# Changing a minibinder against a Cyanovirin-N domain-containing protein

The target is a Cyanovirin-N domain-containing protein from Bipolaris.

Target sequence: MLFSRLPLFATLLSVATAWEATFYNAPDCDANGLTIYRSMTSDSYGTCIELDGTLYTDVQCRQYINGGASNSECTDDNIFPISTLFTYDGTYQCRSYYAAGCEGLYDEQSKHVVGAPFQKECATYTKQYKSFGCTKFSS

Starting binder sequence: QQRRRDEAREFRQFLERARDVNALIDKREAELIAAGGRDPDLMQKYEQAIAQFEQVTLVYSKRRAARR

The two are predicted to dock like this:
Amino acid sequence: MLFSRLPLFATLLSVATAWEATFYNAPDCDANGLTIYRSMTSDSYGTCIELDGTLYTDVQCRQYINGGASNSECTDDNIFPISTLFTYDGTYQCRSYYAAGCEGLYDEQSKHVVGAPFQKECATYTKQYKSFGCTKFSS
Amino acid sequence: QQRRRDEAREFRQFLERARDVNALIDKREAELIAAGGRDPDLMQKYEQAIAQFEQVTLVYSKRRAARR
């Protein structure tokens, strides 16, 4: 009885992250054979992410090349992101800022609609962003 | 194949142009800030650089979509 439920519960408990975003050095979240992209995930909100290659201990980061065929831990190099693919559960929003430090002018990113089973949205930059952050809605 | 090499060349050329225009945007922003943010000629140059970045990405995106 207990063993028949453990794998399912463990799977459910291990899937939840607060937010996920993937940053591409190409428009339209296009993972062509020359695109470098970074998948970032975190269990917490409120961290301001500088888009200059800075690494964060509370953000897991994996870099992909060759259309995803190779991957490694992120380094502190700036990949020059031009688009971002957002994956979230619809209870939060992410903002992309034109200045460092998640301050000043920003564009509001789309949020995932709760109940849709795998919703992602791609945002291609119309101007270079310097920082990025996600917050949970209080209600 | 030649098609794949052409696509790779176009992507590399796009990246080089996008990086160059972004560097220009950063330069114009720094000049505008140094002038106190009130120089209309610098503001126009800054806005022109932003528009150029938008065109570089739009042109590449359209060419990419046309190959599908």

Every structure and effect described here comes from computational prediction, and none has been checked by experiment.

## F11T/D26M

In the binder's first helix, F11 rests against target N25, A26 and L34, while D26 forms a salt bridge with target K130. How does F11T/D26M compare with the starting design, which serves as the reference?

It ranks far lower and is set aside. The prediction cannot place it reliably on the target. Threonine probably covers much less surface than the phenyl ring, and methionine has no charge to pair with lysine, so either change could be responsible.

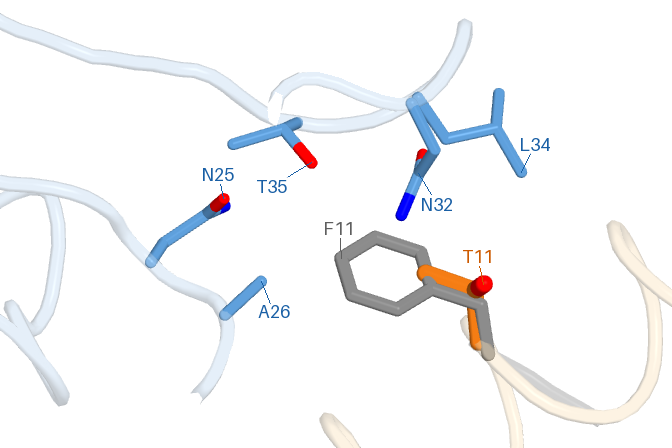
F11T is overlaid on the earlier design's pose, with the old side chain in gray, the new one in orange and target N25, A26, N32, L34 and T35 in blue. The close-ups each come from a single predicted structure, whose polar contacts are dashed; a bond that most other predictions lack is treated as absent in the text.

## F11T/R12L

Binder R12, next to F11 in the first helix, only grazes target L34. What happens when F11T is paired with R12L?

This mutant is a far poorer predicted binder, with no dependable position on the target, and the reference stays. Because binder D26 is intact this time, suspicion falls on the shared loss of the F11 ring, although R12L may contribute.

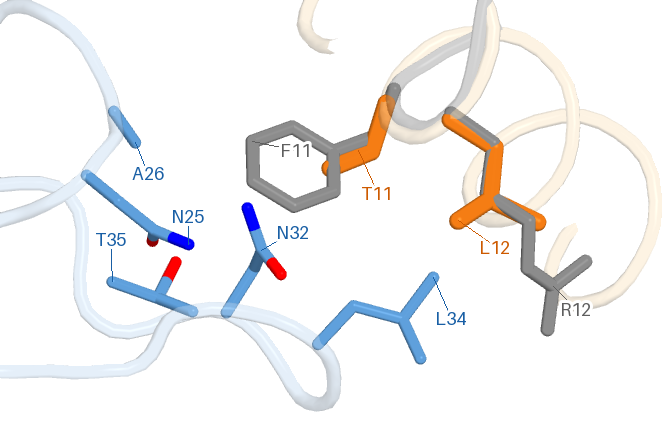
F11T/R12L is overlaid on the earlier design's pose beside target N25, A26, N32, L34 and T35.

## R19K

Binder R19, in the first helix, lies against the ring of target F80. What does R19K, which keeps the positive charge, do?

It comes out ahead in the prediction and becomes the reference. K19 still lies against target F80, so the contacts do not explain the gain. Possibly the slimmer lysine fits beside the ring more easily than arginine with its broad guanidinium group.

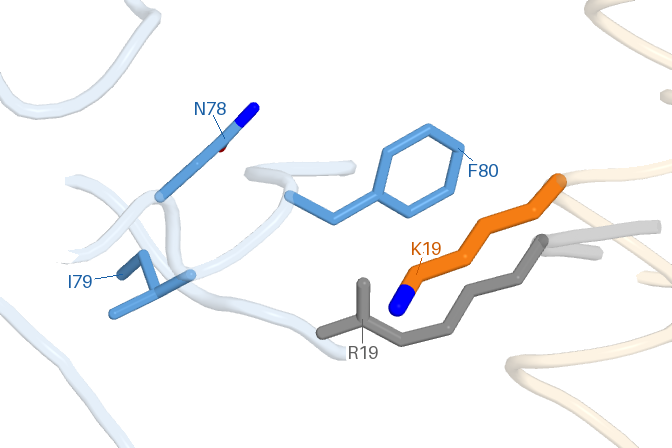
R19K is shown with target N78, I79 and F80.

## E29D

Farther along the first helix, binder E29 just reaches target K127. Does shortening it with E29D matter?

The mutant ranks about level with the reference, and E29 is kept. D29 has no consistent contact with the target, which suggests that the glancing contact with K127 contributes little, despite the opposite charges.

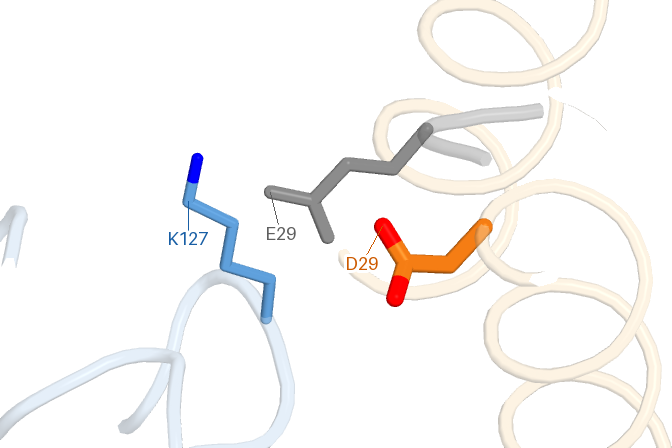
E29D is shown with target K127.

## D26P

Binder D26 pairs with target K130 from within the first helix. How does D26P fare?

It ranks lower and is dropped. P26 makes no lasting contact with the target, so the salt bridge is gone. That loss is a likely cause, but proline also lacks the backbone NH that a helix uses for hydrogen bonding, and some of the cost may come from distortion.

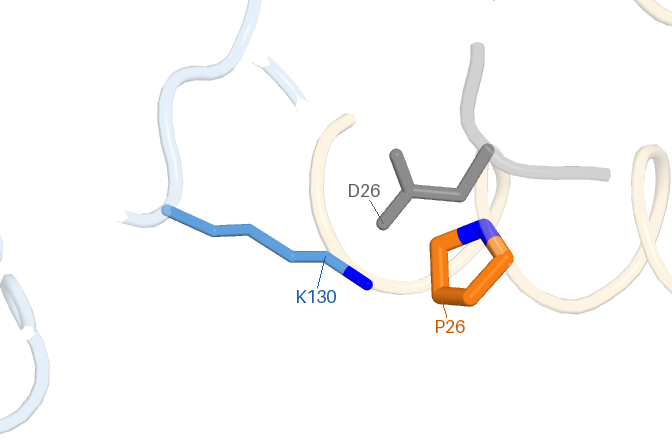
D26P is shown with target K130.

## E7F/F53L

Binder E7, in the first helix, brushes target L34, and F53, in the second, sits against target Y125, T126 and K127. What comes of adding one ring and removing another with E7F/F53L?

The mutant falls far behind in the prediction and is not kept. No reliable complex emerges, so its new contacts are unknown. Leucine may be too small to cover the stretch that the flat F53 ring spans, though an effect of E7F cannot be excluded.

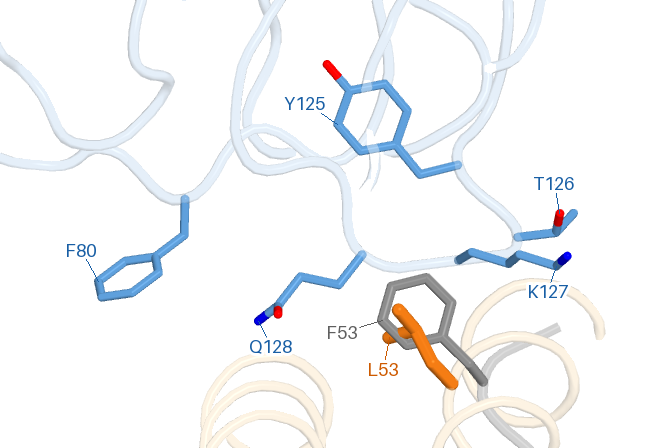
F53L is shown with target F80, Y125, T126, K127 and Q128.

## F11S/K19D

In the first helix, binder F11 covers target N25, A26 and L34, and K19 leans on target F80. Where does F11S/K19D rank?

It ranks far below the reference, which stays, and the prediction settles on no clear arrangement. Both changes put short polar groups where longer side chains meet hydrophobic target residues. Each probably gives up nonpolar contact, but their shares cannot be separated.

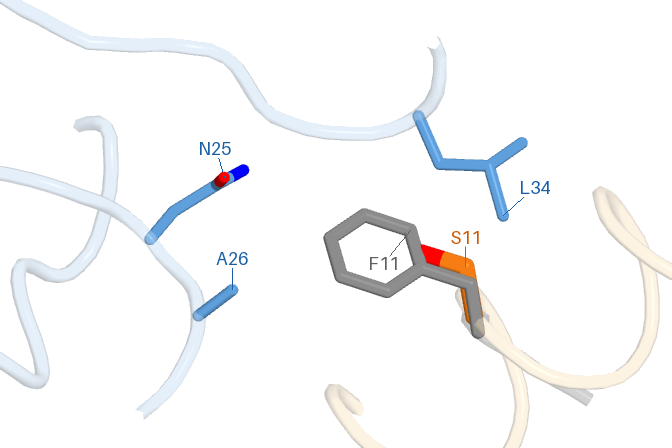
F11S is overlaid on the earlier design's pose beside target N25, A26 and L34.

## A18S

Binder A18, in the first helix, makes light contact with target F80 and I82. What is the effect of adding a hydroxyl with A18S?

The result is a far poorer predicted binder, so alanine stays. S18 only skims target I82, and contacts shift elsewhere. Binder F11 loses target N25, binder F53 trades target T126 for I82, and binder Y46 loses its hydrogen bond to target K127, while binder L15 picks up target N25. A likely reason for the drop is that the hydroxyl must shed water beside hydrophobic side chains that offer it no hydrogen bond in return.

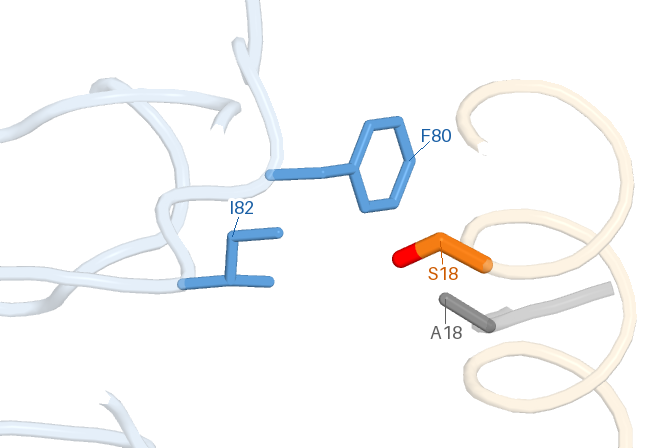
A18S is shown with target F80 and I82.

## N22T/Y60F

Binder N22, in the first helix, touches target F80 and Q128 and hydrogen-bonds to the Q128 backbone, while binder Y60, in the second, rests on target P27. How does N22T/Y60F compare?

It comes out behind in the prediction, and neither change is kept. T22 still touches both target residues but lacks the hydrogen bond. F60 stays on target P27, and binder F53 gains contact with target Q128. The missing backbone bond is the most visible explanation, though removing the tyrosine hydroxyl could also count.

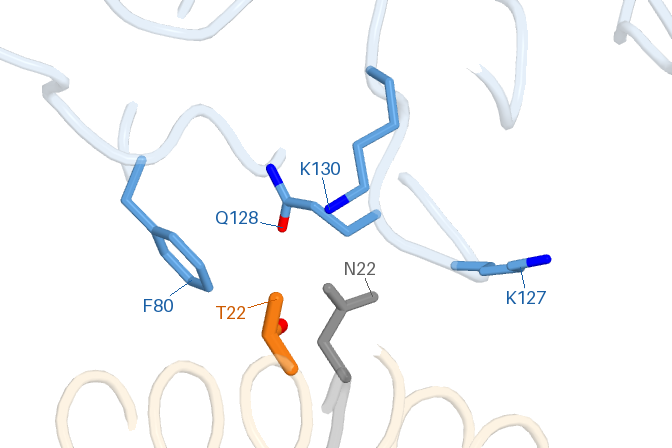
N22T is shown with target F80, K127, Q128 and K130.

## E29Q/S61H

Binder E29, in the first helix, lies at the edge of target K127, and S61, in the second, hydrogen-bonds to target D28. What does E29Q/S61H do?

It ranks far lower, without a trustworthy placement on the target, and is discarded. Since position 29 tolerates aspartate, S61H is the likelier cause, although it is not tested alone. A histidine ring may not fit where the small serine meets D28.

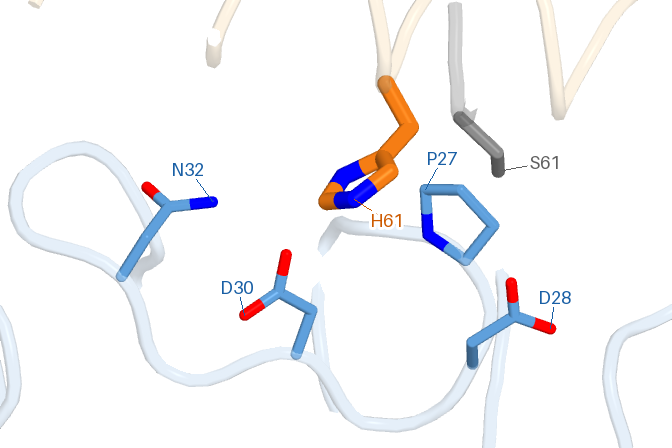
S61H is shown with target P27, D28, D30 and N32.

## Q2R/N22Q

At the start of the first helix, binder Q2 has no regular target partner, whereas binder N22 contacts target F80 and Q128 and bonds to the Q128 backbone. What follows from Q2R/N22Q?

This mutant is a better predicted binder, and both changes join R19K in the reference. R2 also lacks a regular partner, and Q22 keeps the same contacts, including the hydrogen bond. The longer amide may reach the backbone with better geometry, and glutamine generally suits a helix better than asparagine. The contacts show no clear cause, however, and neither change can take sole credit.

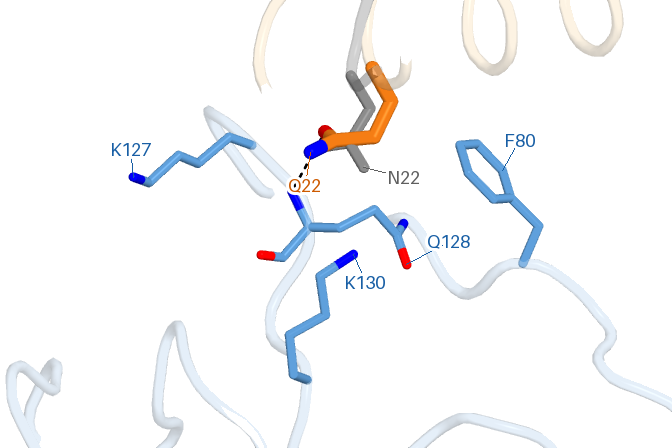
N22Q is shown with target F80, K127, Q128 and K130.

## F14V/S61Y

Binder F14, in the first helix, lies across target P27 and I82, and S61, in the second, bonds to target D28. What happens when F14V/S61Y shrinks one and enlarges the other?

The prediction puts it far behind and finds no convincing complex, so the reference holds. Valine is probably too short to span P27 and I82, while tyrosine may crowd the area around D28, as histidine might. Either effect could be enough.

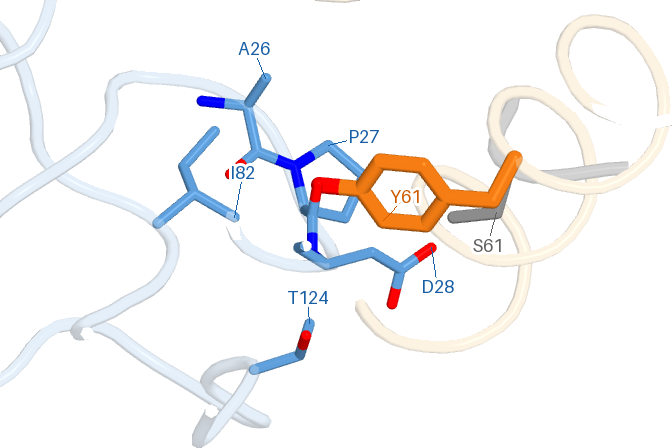
S61Y is overlaid on the earlier design's pose beside target A26, P27, D28, I82 and T124.

## A18S with R2 and Q22 in place

Binder A18 still sits lightly against target F80 and I82. How does A18S fare now that the reference carries Q22, one helical turn away?

Once more it ranks far lower and is dropped. This time S18 keeps both light contacts, so the contacts do not account for the result. Seeing the same outcome in two backgrounds suggests that the hydroxyl itself, through polarity, added size or a weaker preference for helix, is poorly suited here.

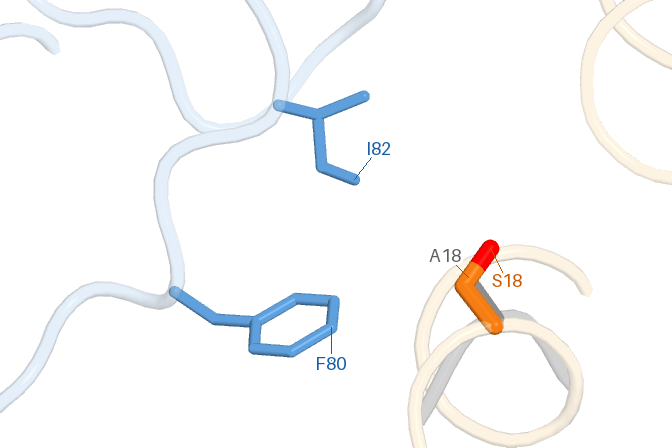
A18S is shown beside target F80 and I82.

## A8M/A18F

Two alanines in the binder's first helix make faint contacts, A8 with target L34 and A18 with target F80 and I82. What do the larger hydrophobic side chains of A8M/A18F bring?

They make a far poorer predicted binder that cannot be positioned with confidence, and both alanines stay. A phenyl ring at position 18 may hold the helix away from the target. Together with the serine results, this suggests a tight, nonpolar spot, though A8M may share the blame.

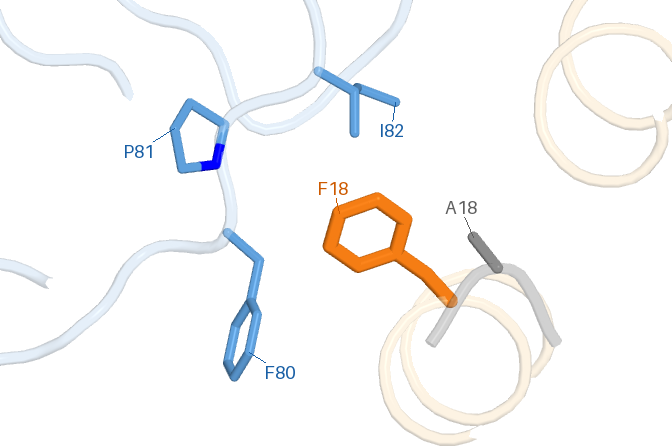
A18F is shown with target F80, P81 and I82.

## E31A

Binder E31, in the first helix, has no persistent contact with the target. Does removing its charge with E31A make a difference?

The mutant comes out roughly even in the prediction and is not adopted. A31 likewise has no target partner, which probably explains the indifference. Elsewhere, binder F11 loses a contact with target T35, apparently at little cost.

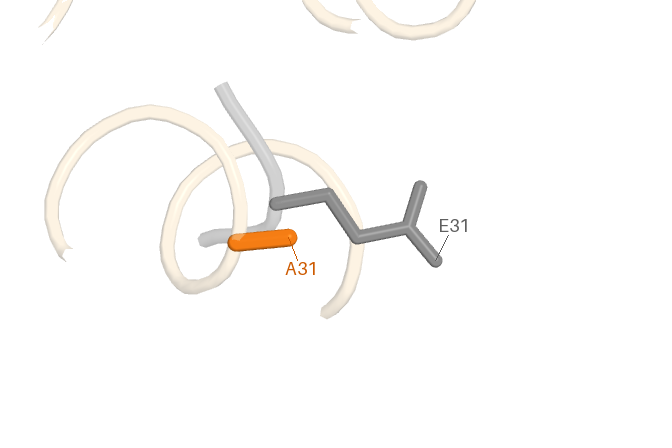
E31A is shown with no target residue near enough to be drawn.

## K19E/F53Y

Binder K19, in the first helix, meets target F80, and F53, in the second, meets target T126 and K127. How does K19E/F53Y turn out?

It ranks far below the reference and is rejected, with no well-defined complex to inspect. Glutamate reverses the charge and offers F80 a shorter nonpolar stem, while tyrosine adds a hydroxyl that may lack room or a partner. This mutant cannot tell the two possibilities apart.

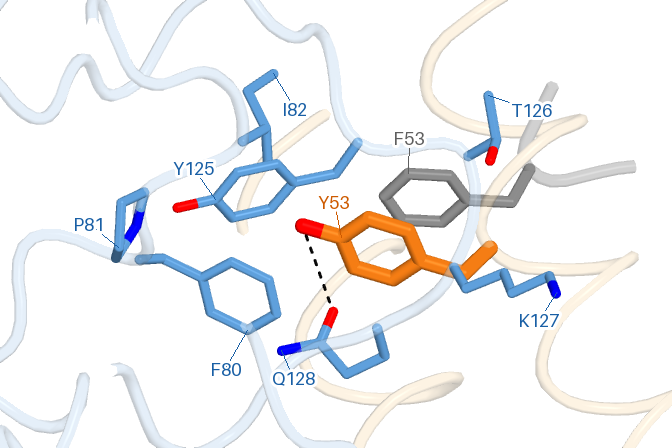
F53Y is shown with target F80, P81, I82 and Y125 through Q128.

## F11L

In the current reference, binder F11 contacts target N25, L34 and T35 from the first helix. What does F11L do on its own?

It is a poorer predicted binder, so phenylalanine stays. L11 sits against target A26 and L34, and binder A8 now also settles against L34. Leucine seems to preserve part of the hydrophobic contact without matching the broad aromatic face. The drop is milder than in the mutants with threonine or serine here, though each of those carries a second change.

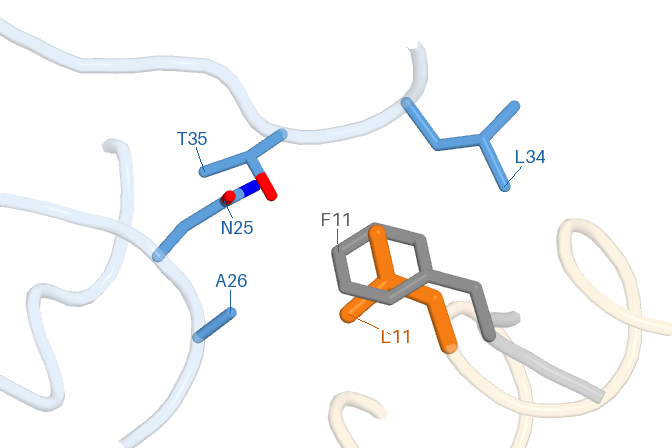
F11L is shown with target N25, A26, L34 and T35.

## V21L/E54Q

Binder V21, in the first helix, makes no sustained target contact, while E54, in the second, rests against target T126. Where does V21L/E54Q land?

It ranks higher, and both changes enter the reference. L21 still has no sustained contact and Q54 remains against T126, so the contacts leave the gain unexplained. Leucine may stabilize the helix better than the beta-branched valine, or a neutral amide may be easier to bury against T126 than a charged carboxylate. The credit belongs to the pair.

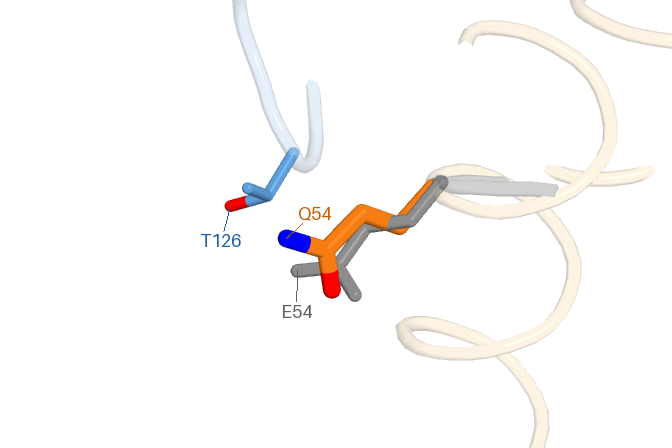
E54Q is shown with target T126.

## F11I/R64H

Binder F11, in the first helix, lies on target N25, A26 and L34, while binder R64, in the second, forms a salt bridge with target D30 and touches target N32. What is the result of F11I/R64H?

The mutant comes out far behind in the prediction, leaving the reference unchanged. I11 has no stable contact with the target, although binder A8 gains target L34 and binder L15 gains target N25. H64 touches and hydrogen-bonds to target D30, but the salt bridge and the N32 contact are gone. Weakening both sites plausibly explains the large drop, with neither change isolated.

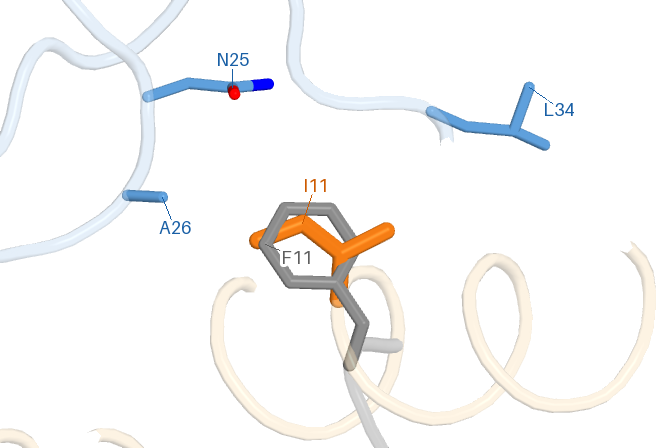
F11I is shown with target N25, A26 and L34.

## Q2R/R19K/V21L/N22Q/E54Q

Which design ranks highest overall?

The design carrying Q2R/R19K/V21L/N22Q/E54Q does. It is a far better predicted binder than the start, and its interface is modelled with confidence.

Final binder sequence: QRRRRDEAREFRQFLERAKDLQALIDKREAELIAAGGRDPDLMQKYEQAIAQFQQVTLVYSKRRAARR

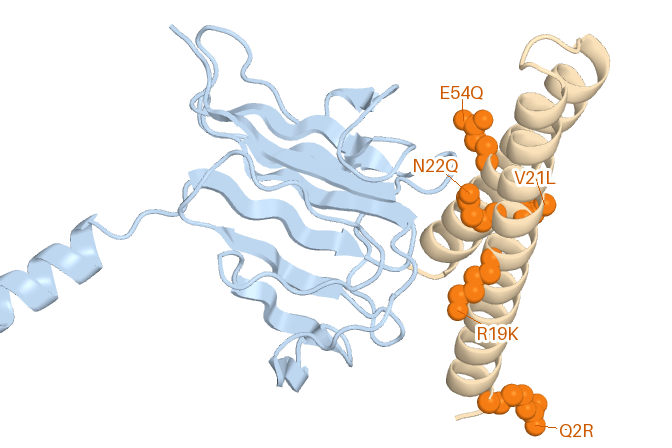
The whole final complex is shown with the target in pale blue, the binder in pale orange and the side chains that differ from the start as orange spheres.

## What does this target want from a binder?

The predictions favor a nonpolar face built around three binder phenylalanines: F11 on target N25, A26 and L34, F14 on target P27 and I82, and F53 on target T126 and K127. The case is strongest for F11, where even leucine alone ranks lower. Evidence for F14 and F53 comes only from paired changes. In the final model, binder L15 adds contact with target F80, binder T57 and Y60 with target P27, and binder I25, Y46 and I50 with target K127.

Around target F80, the predictions favor a small, nonpolar alanine at binder position 18 and lysine over arginine at 19. Position 22 appears to suit an amide that can bond to the backbone of target Q128, with glutamine in the best design. Binder R2, L21 and Q54 also belong to favored pairs, but their individual value is unknown.

The favored designs also keep their polar links: acidic binder D26 to target K130, small binder S61 to target D28, and basic binder R64 to target D30, which binder R68 also reaches in the final model. Binder positions 29 and 31 seem more forgiving, given E29D and E31A.

The predictions argue against shrinking binder F11, placing serine at 18 or placing proline at 26. With less certainty, because the changes come in pairs, they also disfavor replacing F14 or F53, bulky rings at 18 or 61, acids at 19, threonine at 22 and histidine at 64. The predicted gains all come from modest substitutions that leave the existing contacts in place.